# Side-chain replacements in a nanobody against the DgcF GGDEF domain

The target was the GGDEF domain of DgcF, a probable diguanylate cyclase from Escherichia coli. The site was a largely nonpolar surface formed by several strands and a neighbouring helix, bordered by loops bearing polar and charged groups.

Target sequence: QHLTVMLLDIDYFKSINDNYGHECGDKVLSVFARHIQKIVGDKGLVARMGGEEFAVAVPSVNPVDGLLMAEKIRKGVELQPFTWQQKTLYLTVSIGVGSGRASYLTLTDDFNKLMVEADTCLYRSKKDGRNRTSTMRY

Starting nanobody sequence: QLQLVESGGGLVQAGGSMRLSCAASGSVDDFVSGWHRQAPGKQRELVAAIFASETNYDDSVKGRFTISRDNTKNTVYLQMNSLKVEDTAVYYCARLVLGRRGAKTYWGQGTQVTVSS

Modelled complex:
Amino acid sequence: QHLTVMLLDIDYFKSINDNYGHECGDKVLSVFARHIQKIVGDKGLVARMGGEEFAVAVPSVNPVDGLLMAEKIRKGVELQPFTWQQKTLYLTVSIGVGSGRASYLTLTDDFNKLMVEADTCLYRSKKDGRNRTSTMRY
Amino acid sequence: QLQLVESGGGLVQAGGSMRLSCAASGSVDDFVSGWHRQAPGKQRELVAAIFASETNYDDSVKGRFTISRDNTKNTVYLQMNSLKVEDTAVYYCARLVLGRRGAKTYWGQGTQVTVSS
Repeated sequence: QHLTVMLLDIDYFKSINDNYGHECGDKVLSVFARHIQKIVGDKGLVARMGGEEFAVAVPSVNPVDGLLMAEKIRKGVELQPFTWQQKTLYLTVSIGVGSGRASYLTLTDDFNKLMVEADTCLYRSKKDGRNRTSTMRY
Repeated sequence: QLQLVESGGGLVQAGGSMRLSCAASGSVDDFVSGWHRQAPGKQRELVAAIFASETNYDDSVKGRFTISRDNTKNTVYLQMNSLKVEDTAVYYCARLVLGRRGAKTYWGQGTQVTVSS
């Protein structure tokens, strides 16, 4: 059985708050959460980890399909402008993906290993210029 | 802290049915919910799990037990049909929750299910 974990971080979120205020930032977070939930559907679970960071966990999804899902989320954010008080904002997201085999008997350990992998890949996405998805398998 | 309240256990005759409930206090973003059981003198074993829309069952209960989730009540259920004496055990609700430093499993106190012949 495969498990895919994603960590997602809204690019330059502090600048959104600084330039447009916390009400705008809160709306951005709400829209972003709804976008992720729409794509993930009932195939997985979405959690907000804090601030502008989100996690997605999807059971029985191989690394290729996991990457495709992450890219669908990223591209959807990039291509869908956000409107605030008659202004158009273009948002992007950086994503790190961890994928591997998991067992319900060891699921907590398996999940936590994949979270570390996803976190490492998220850092790489940010370092490499943001607005991208990274995985260890590529 | 997440608190889990299990209910629905008790005594039942073989062939009967019983529904266990596991309600969580407060709002949770758990990603896996499940039921484990421990018979006297045996190790705790996974009975059923639900992860998003997917379910998983131990072979000994397939076709007889059904796990389900009601997100509006933040409650997970285990419907147990065609009960056998071998199903006698303490049943524990388990919920795996995403936290800031990774995943953590929360356990209920356990509820006794006794199946008499």

Residues are numbered sequentially along each chain, rather than by an antibody convention, and CDR1, CDR2 and CDR3 are the nanobody's variable loops. All structures and outcomes here were predicted by computation, and none was checked by experiment. Each candidate was made from, and compared with, the best design so far, called the incumbent.

## Candidate 1: A to M at position 49 and F to V at position 51

Replacing A with M at position 49 and F with V at position 51 was predicted to weaken binding. In the starting CDR2, A49 lay against target Y104, while the F51 ring sat among target L3, L45, A57, P59 and Y104. The candidate could not be placed reliably on the target. Valine may have left a hollow, or methionine may have crowded the tyrosine, but the two effects could not be separated. The starting design remained the incumbent.

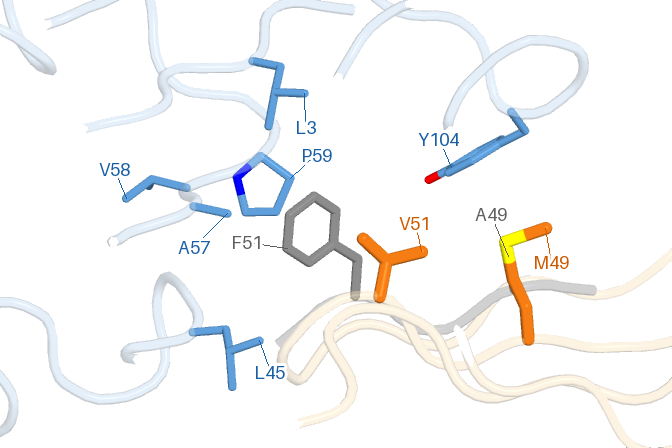
A to M at position 49 and F to V at position 51, with old side chains in gray, new ones in orange, and target L3, L45, A57, V58, P59 and Y104 in blue. Here and below, any dashes link polar atoms that lie close in one sampled model; the discussion ignores those that don't recur across predictions.

## Candidate 2: G to E at position 99

Computed binding went up with G to E at position 99. This CDR3 glycine had only grazed target M49, and glutamate likewise only grazed target M49 and M115. The gains appeared elsewhere: binder R100 formed a salt bridge with target E53, and binder V32 reached target F111. Because glutamate allows less backbone freedom than glycine, it may have steadied the loop in a useful shape. This candidate became the incumbent.

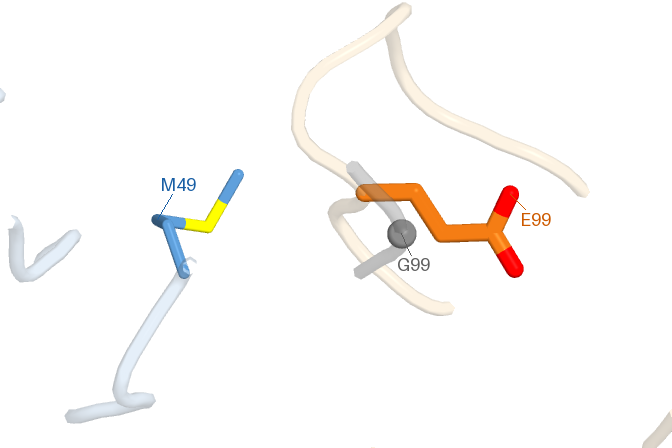
G to E at position 99, shown with target M49.

## Candidate 3: F to L at position 51 and E to Q at position 54

Together, F to L at position 51 and E to Q at position 54 sent computed binding sharply down. In the incumbent's CDR2, F51 occupied a nonpolar cluster that now included target F111, while E54 rested on target P59 and hydrogen-bonded to target S60. No dependable model of the new complex emerged. Losing the broad aromatic face, the negative charge or both could have been responsible, and neither replacement was kept.

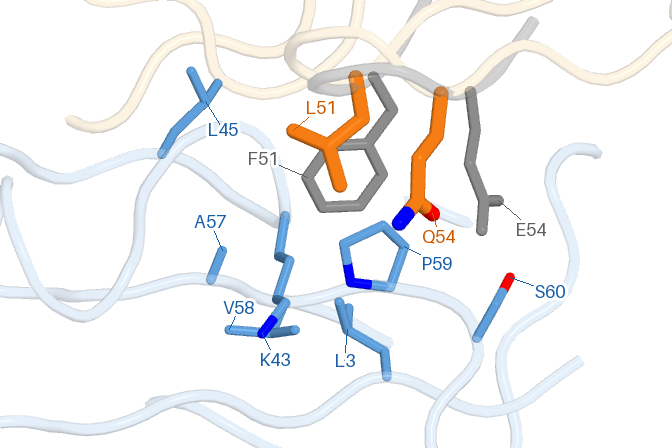
F to L at position 51 and E to Q at position 54, with target residues including L3, L45, A57, P59 and S60.

## Candidate 4: D to W at position 29

The replacement of D by W at position 29 was predicted to weaken binding slightly. The CDR1 aspartate had touched target A47, and tryptophan reached both that residue and target R48. However, binder V32, F51 and L96 all lost contact with target F111. The large ring may have gained its local contact by shifting the rest of the interface. The incumbent stood.

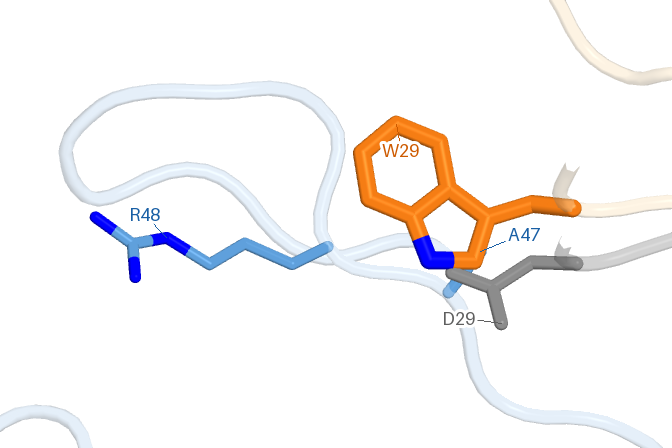
D to W at position 29, beside target A47 and R48.

## Candidate 5: F to W at position 51 and S to Y at position 53

Computed binding fell steeply when F to W at position 51 was combined with S to Y at position 53. Binder F51 had fitted among the target's nonpolar side chains, and binder S53 had hydrogen-bonded to the backbone of target D42. The enlarged CDR2 may have been too bulky for the site, although its placement was too uncertain to show a clash. The pair was discarded.

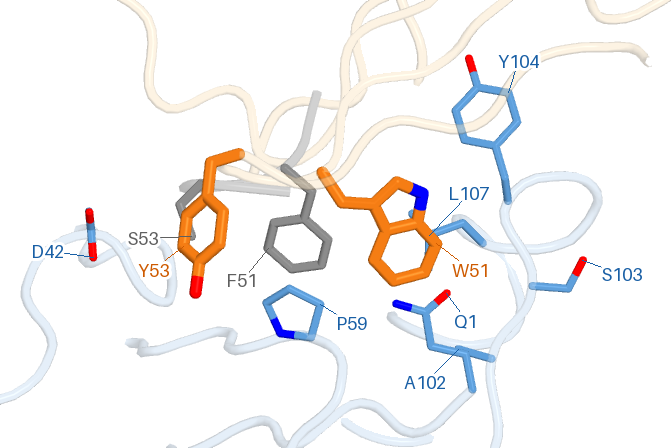
F to W at position 51 and S to Y at position 53, with target residues including D42, P59, Y104 and L107.

## Candidate 6: E to F at position 54

On its own, E to F at position 54 was predicted to weaken binding greatly. The new CDR2 ring lay against target K43 and P59 but could not reproduce glutamate's hydrogen bond to target S60. Some packing was gained elsewhere, while binder V32 and F51 parted from target F111. This loop of the target seemed to favor a polar partner over extra nonpolar surface, and the incumbent kept its glutamate.

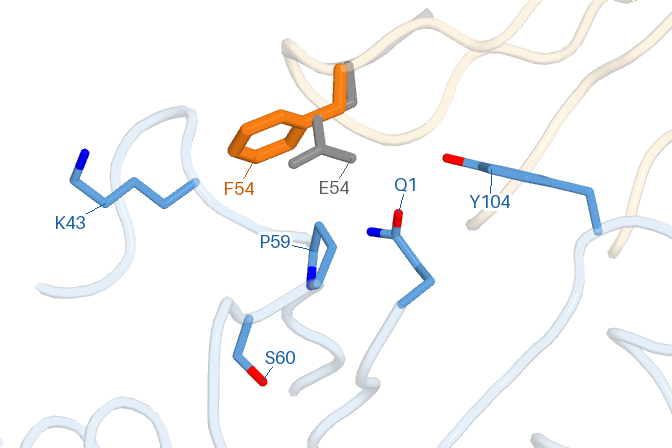
E to F at position 54, with target residues including K43, P59 and S60.

## Candidate 7: F to A at position 31

Changing F to A at position 31 was predicted to strengthen binding. In the incumbent, this CDR1 ring had spread across target L45, V46, A47, V56 and A57, whereas alanine touched only target F111. Binder L98 gained contact with target L45 as binder F51 lost it, and binder D29 left target A47. The contacts did not readily explain the gain, though removing the ring may have let the loops settle with less strain. Alanine was carried forward alongside binder E99.

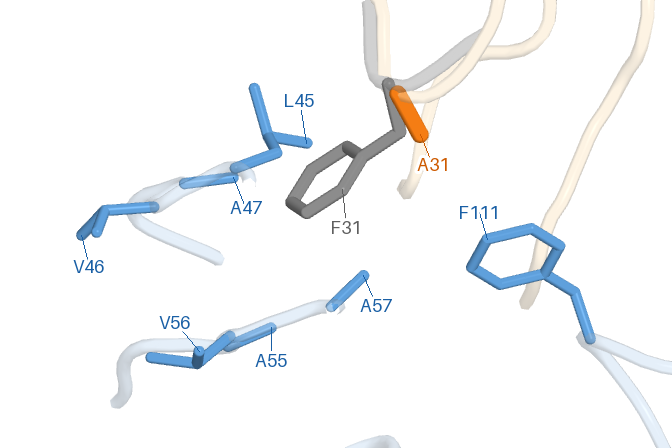
F to A at position 31, with target residues including L45, V46, A47, V56, A57 and F111.

## Candidate 8: A to L at position 103

With A to L at position 103, computed binding went down. The CDR3 alanine had sat against target F111 and made a backbone hydrogen bond to target N112. Leucine preserved both interactions and also reached target T108, but binder A31 and V32 lost their contact with target F111. The longer side chain may have held the target helix away from CDR1. The incumbent was unchanged.

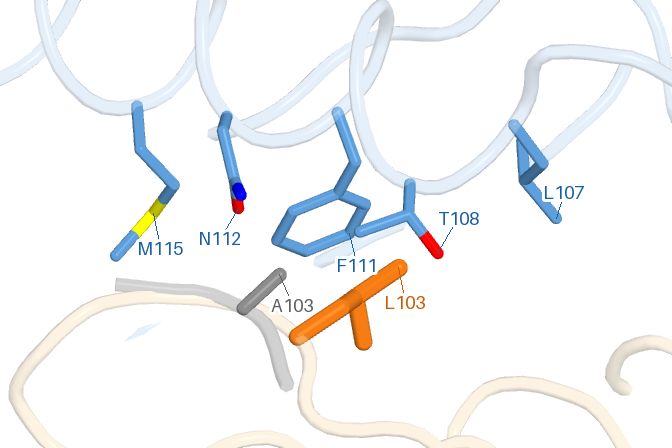
A to L at position 103, with target L107, T108, F111, N112 and M115.

## Candidate 9: S to N at position 53 and A to H at position 103

A large drop in computed binding followed S to N at position 53 and A to H at position 103. Both original residues were small and approached the target closely, binder S53 at target D42 and binder A103 at target F111 and N112. Larger side chains may have hindered that approach, but without a trustworthy structure the cause stayed open. Neither replacement was adopted.

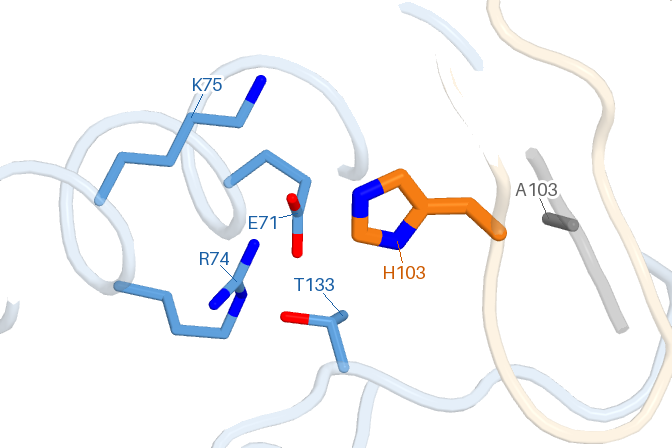
A to H at position 103, with the old binder laid onto the new pose and target E71, R74, K75 and T133 drawn.

## Candidate 10: A to I at position 49 and T to S at position 105

The pairing of A to I at position 49 with T to S at position 105 was predicted to weaken binding. Isoleucine in CDR2 still met target Y104, and serine in CDR3 still hydrogen-bonded to target T108. Packing shifted elsewhere, with binder F51 regaining target L45 while binder A31 left target F111 and binder A52 left target P59. These mixed changes pointed to no clear cause, and the incumbent was retained.

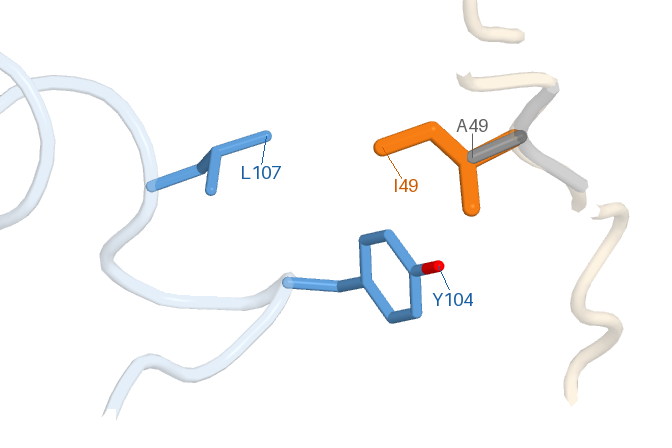
A to I at position 49, beside target Y104 and L107.

## Candidate 11: S to A at position 53

Computed binding stayed about level after S to A at position 53. Alanine lacked the hydroxyl that had bonded to the backbone of target D42, but it kept the packing and the hydrogen bond between the two backbones. This suggested that the main chain mattered more than the hydroxyl at this CDR2 position. The salt bridge from binder R100 to target E53 also disappeared, with no evident net cost. The candidate did not displace the incumbent.

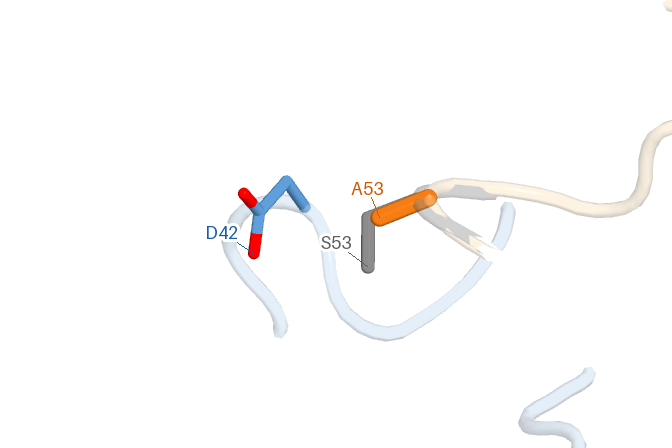
S to A at position 53, beside target D42.

## Candidate 12: A to D at position 103 and T to W at position 105

Introducing A to D at position 103 with T to W at position 105 was predicted to weaken binding severely. These CDR3 positions had faced the target helix, with alanine against F111 and threonine hydrogen-bonded to T108. No convincing bound arrangement was found. A charge beside the target's aromatic ring, or a bulky ring in place of the hydroxyl, could each have been costly. Both replacements were dropped.

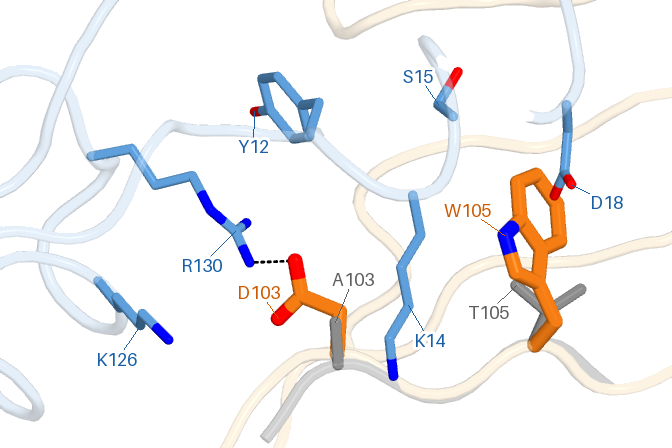
A to D at position 103 and T to W at position 105, with the old binder laid onto the new pose and target Y12, K14, S15, D18, K126 and R130 drawn.

## Candidate 13: E to T at position 54 and L to W at position 98

Computed binding declined with E to T at position 54 and L to W at position 98. Threonine only brushed target P59 and Y104, and the hydrogen bond to target S60 was gone. In CDR3, leucine had contacted target L45, M49 and F111, whereas tryptophan covered target A47, M49, A55, V56, A57 and F111. Meanwhile binder A31, V32 and F51 all lost target F111. Either the missing hydrogen bond or the displaced packing may have outweighed the wider coverage, and the incumbent held.

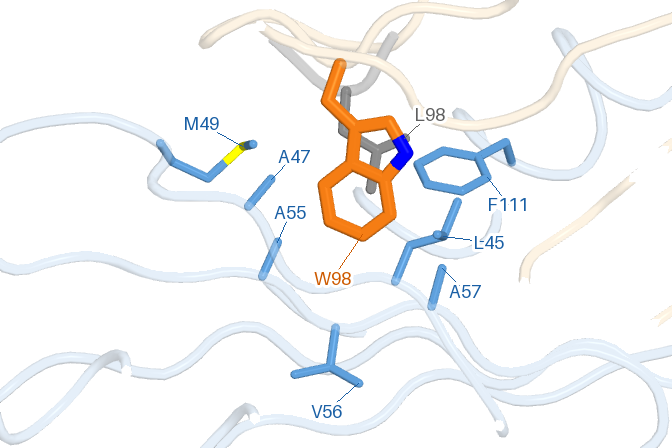
L to W at position 98, with target residues including L45, A47, M49, A57 and F111.

## Candidate 14: R to D at position 100

The charge reversal R to D at position 100 lowered computed binding. The CDR3 arginine had paired with target E53, while aspartate merely skimmed target M49. Binder R101 took over the salt bridge, and candidate 11 had lost the original one without evident harm, so that loss was an incomplete explanation. Placing a negative charge near target E53 may have been the greater cost. Arginine stayed.

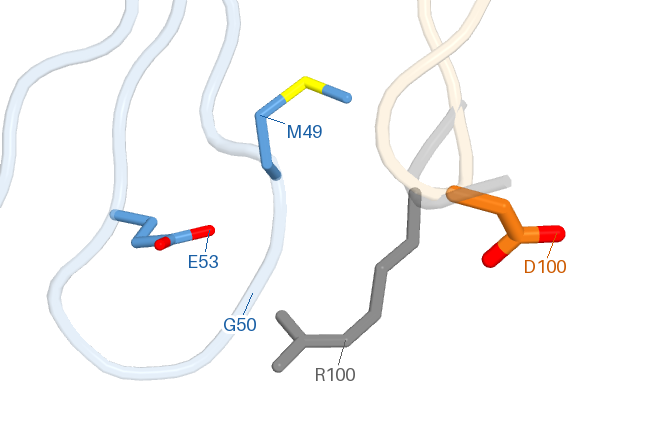
R to D at position 100, with target M49, G50 and E53.

## Candidate 15: D to S at positions 29 and 30

Changing D to S at both positions 29 and 30 was predicted to strengthen binding. These CDR1 aspartates had made only glancing contact around target L45. Afterwards binder S29 had no persistent partner, and binder S30 still only grazed that leucine. Framework L46 of the binder gained target L105, while binder L98 lost target L45. Removing charges beside a nonpolar surface may have reduced the cost of shedding water, though neither serine could be credited separately. This candidate became the incumbent.

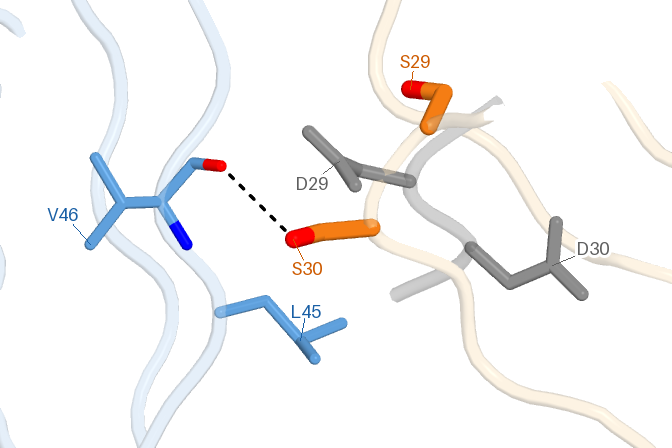
D to S at positions 29 and 30, near target L45 and V46.

## Candidate 16: E to F at position 54

In the updated incumbent, E to F at position 54 drove computed binding far down. The ring rested on target P59 and S60, but the hydrogen bond to the serine was lost. Binder R100 gained a hydrogen bond to the backbone of target G50, while binder V32 left target F111 and binder L46 left target Y104 and L105. The agreement with candidate 6 supported a need for hydrogen bonding at this position, and the replacement was rejected.

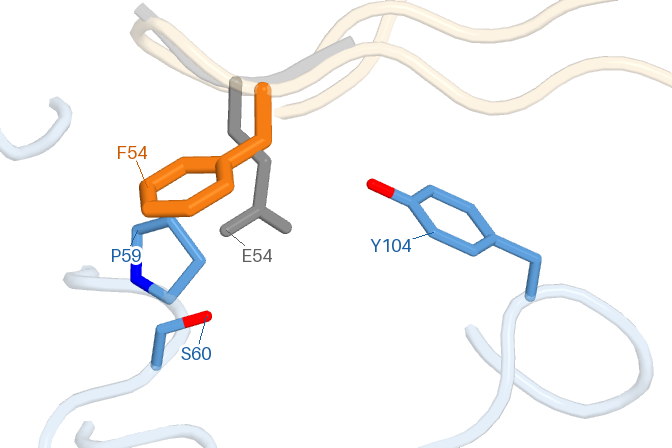
E to F at position 54, with target P59, S60 and Y104.

## The resulting design

Candidate 15 was the best design overall, carrying D to S at positions 29 and 30, F to A at position 31, and G to E at position 99. Its computed binding was far above that of the starting nanobody, and its interface was modelled with confidence.

Final sequence: QLQLVESGGGLVQAGGSMRLSCAASGSVSSAVSGWHRQAPGKQRELVAAIFASETNYDDSVKGRFTISRDNTKNTVYLQMNSLKVEDTAVYYCARLVLERRGAKTYWGQGTQVTVSS

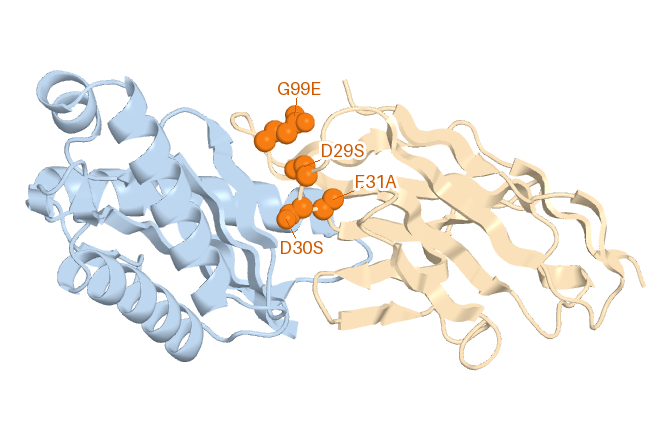
The whole final complex, with the target in pale blue, the binder in pale orange and the side chains that differ from the start as orange spheres.

## What the predictions favored

The modelled interface rested on nonpolar packing. Binder F51 lay among target L3, A57, V58, P59, Y104 and F111. Binder V32, L96, L98 and A103 also gathered around target F111, and binder L46, A49 and N56 met target Y104. Hydrogen bonds joined binder S53, E54, A103 and T105 to target D42, S60, N112 and T108, respectively. The accepted replacements all lay outside this final set of steady contacts.

The predictions favored small, uncharged side chains at binder positions 29 to 31, glutamate over glycine at 99, and arginine over aspartate at 100. They also favored a hydrogen-bonding glutamate at 54 and a compact alanine at 103, with either serine or alanine acceptable at 53. Keeping binder A49, F51, L98 and T105 appeared prudent, although these were replaced only as parts of pairs. The changes to avoid were a nonpolar ring at 54, a negative charge at 100, and added bulk that gained local contacts at the expense of the shared packing around target F111.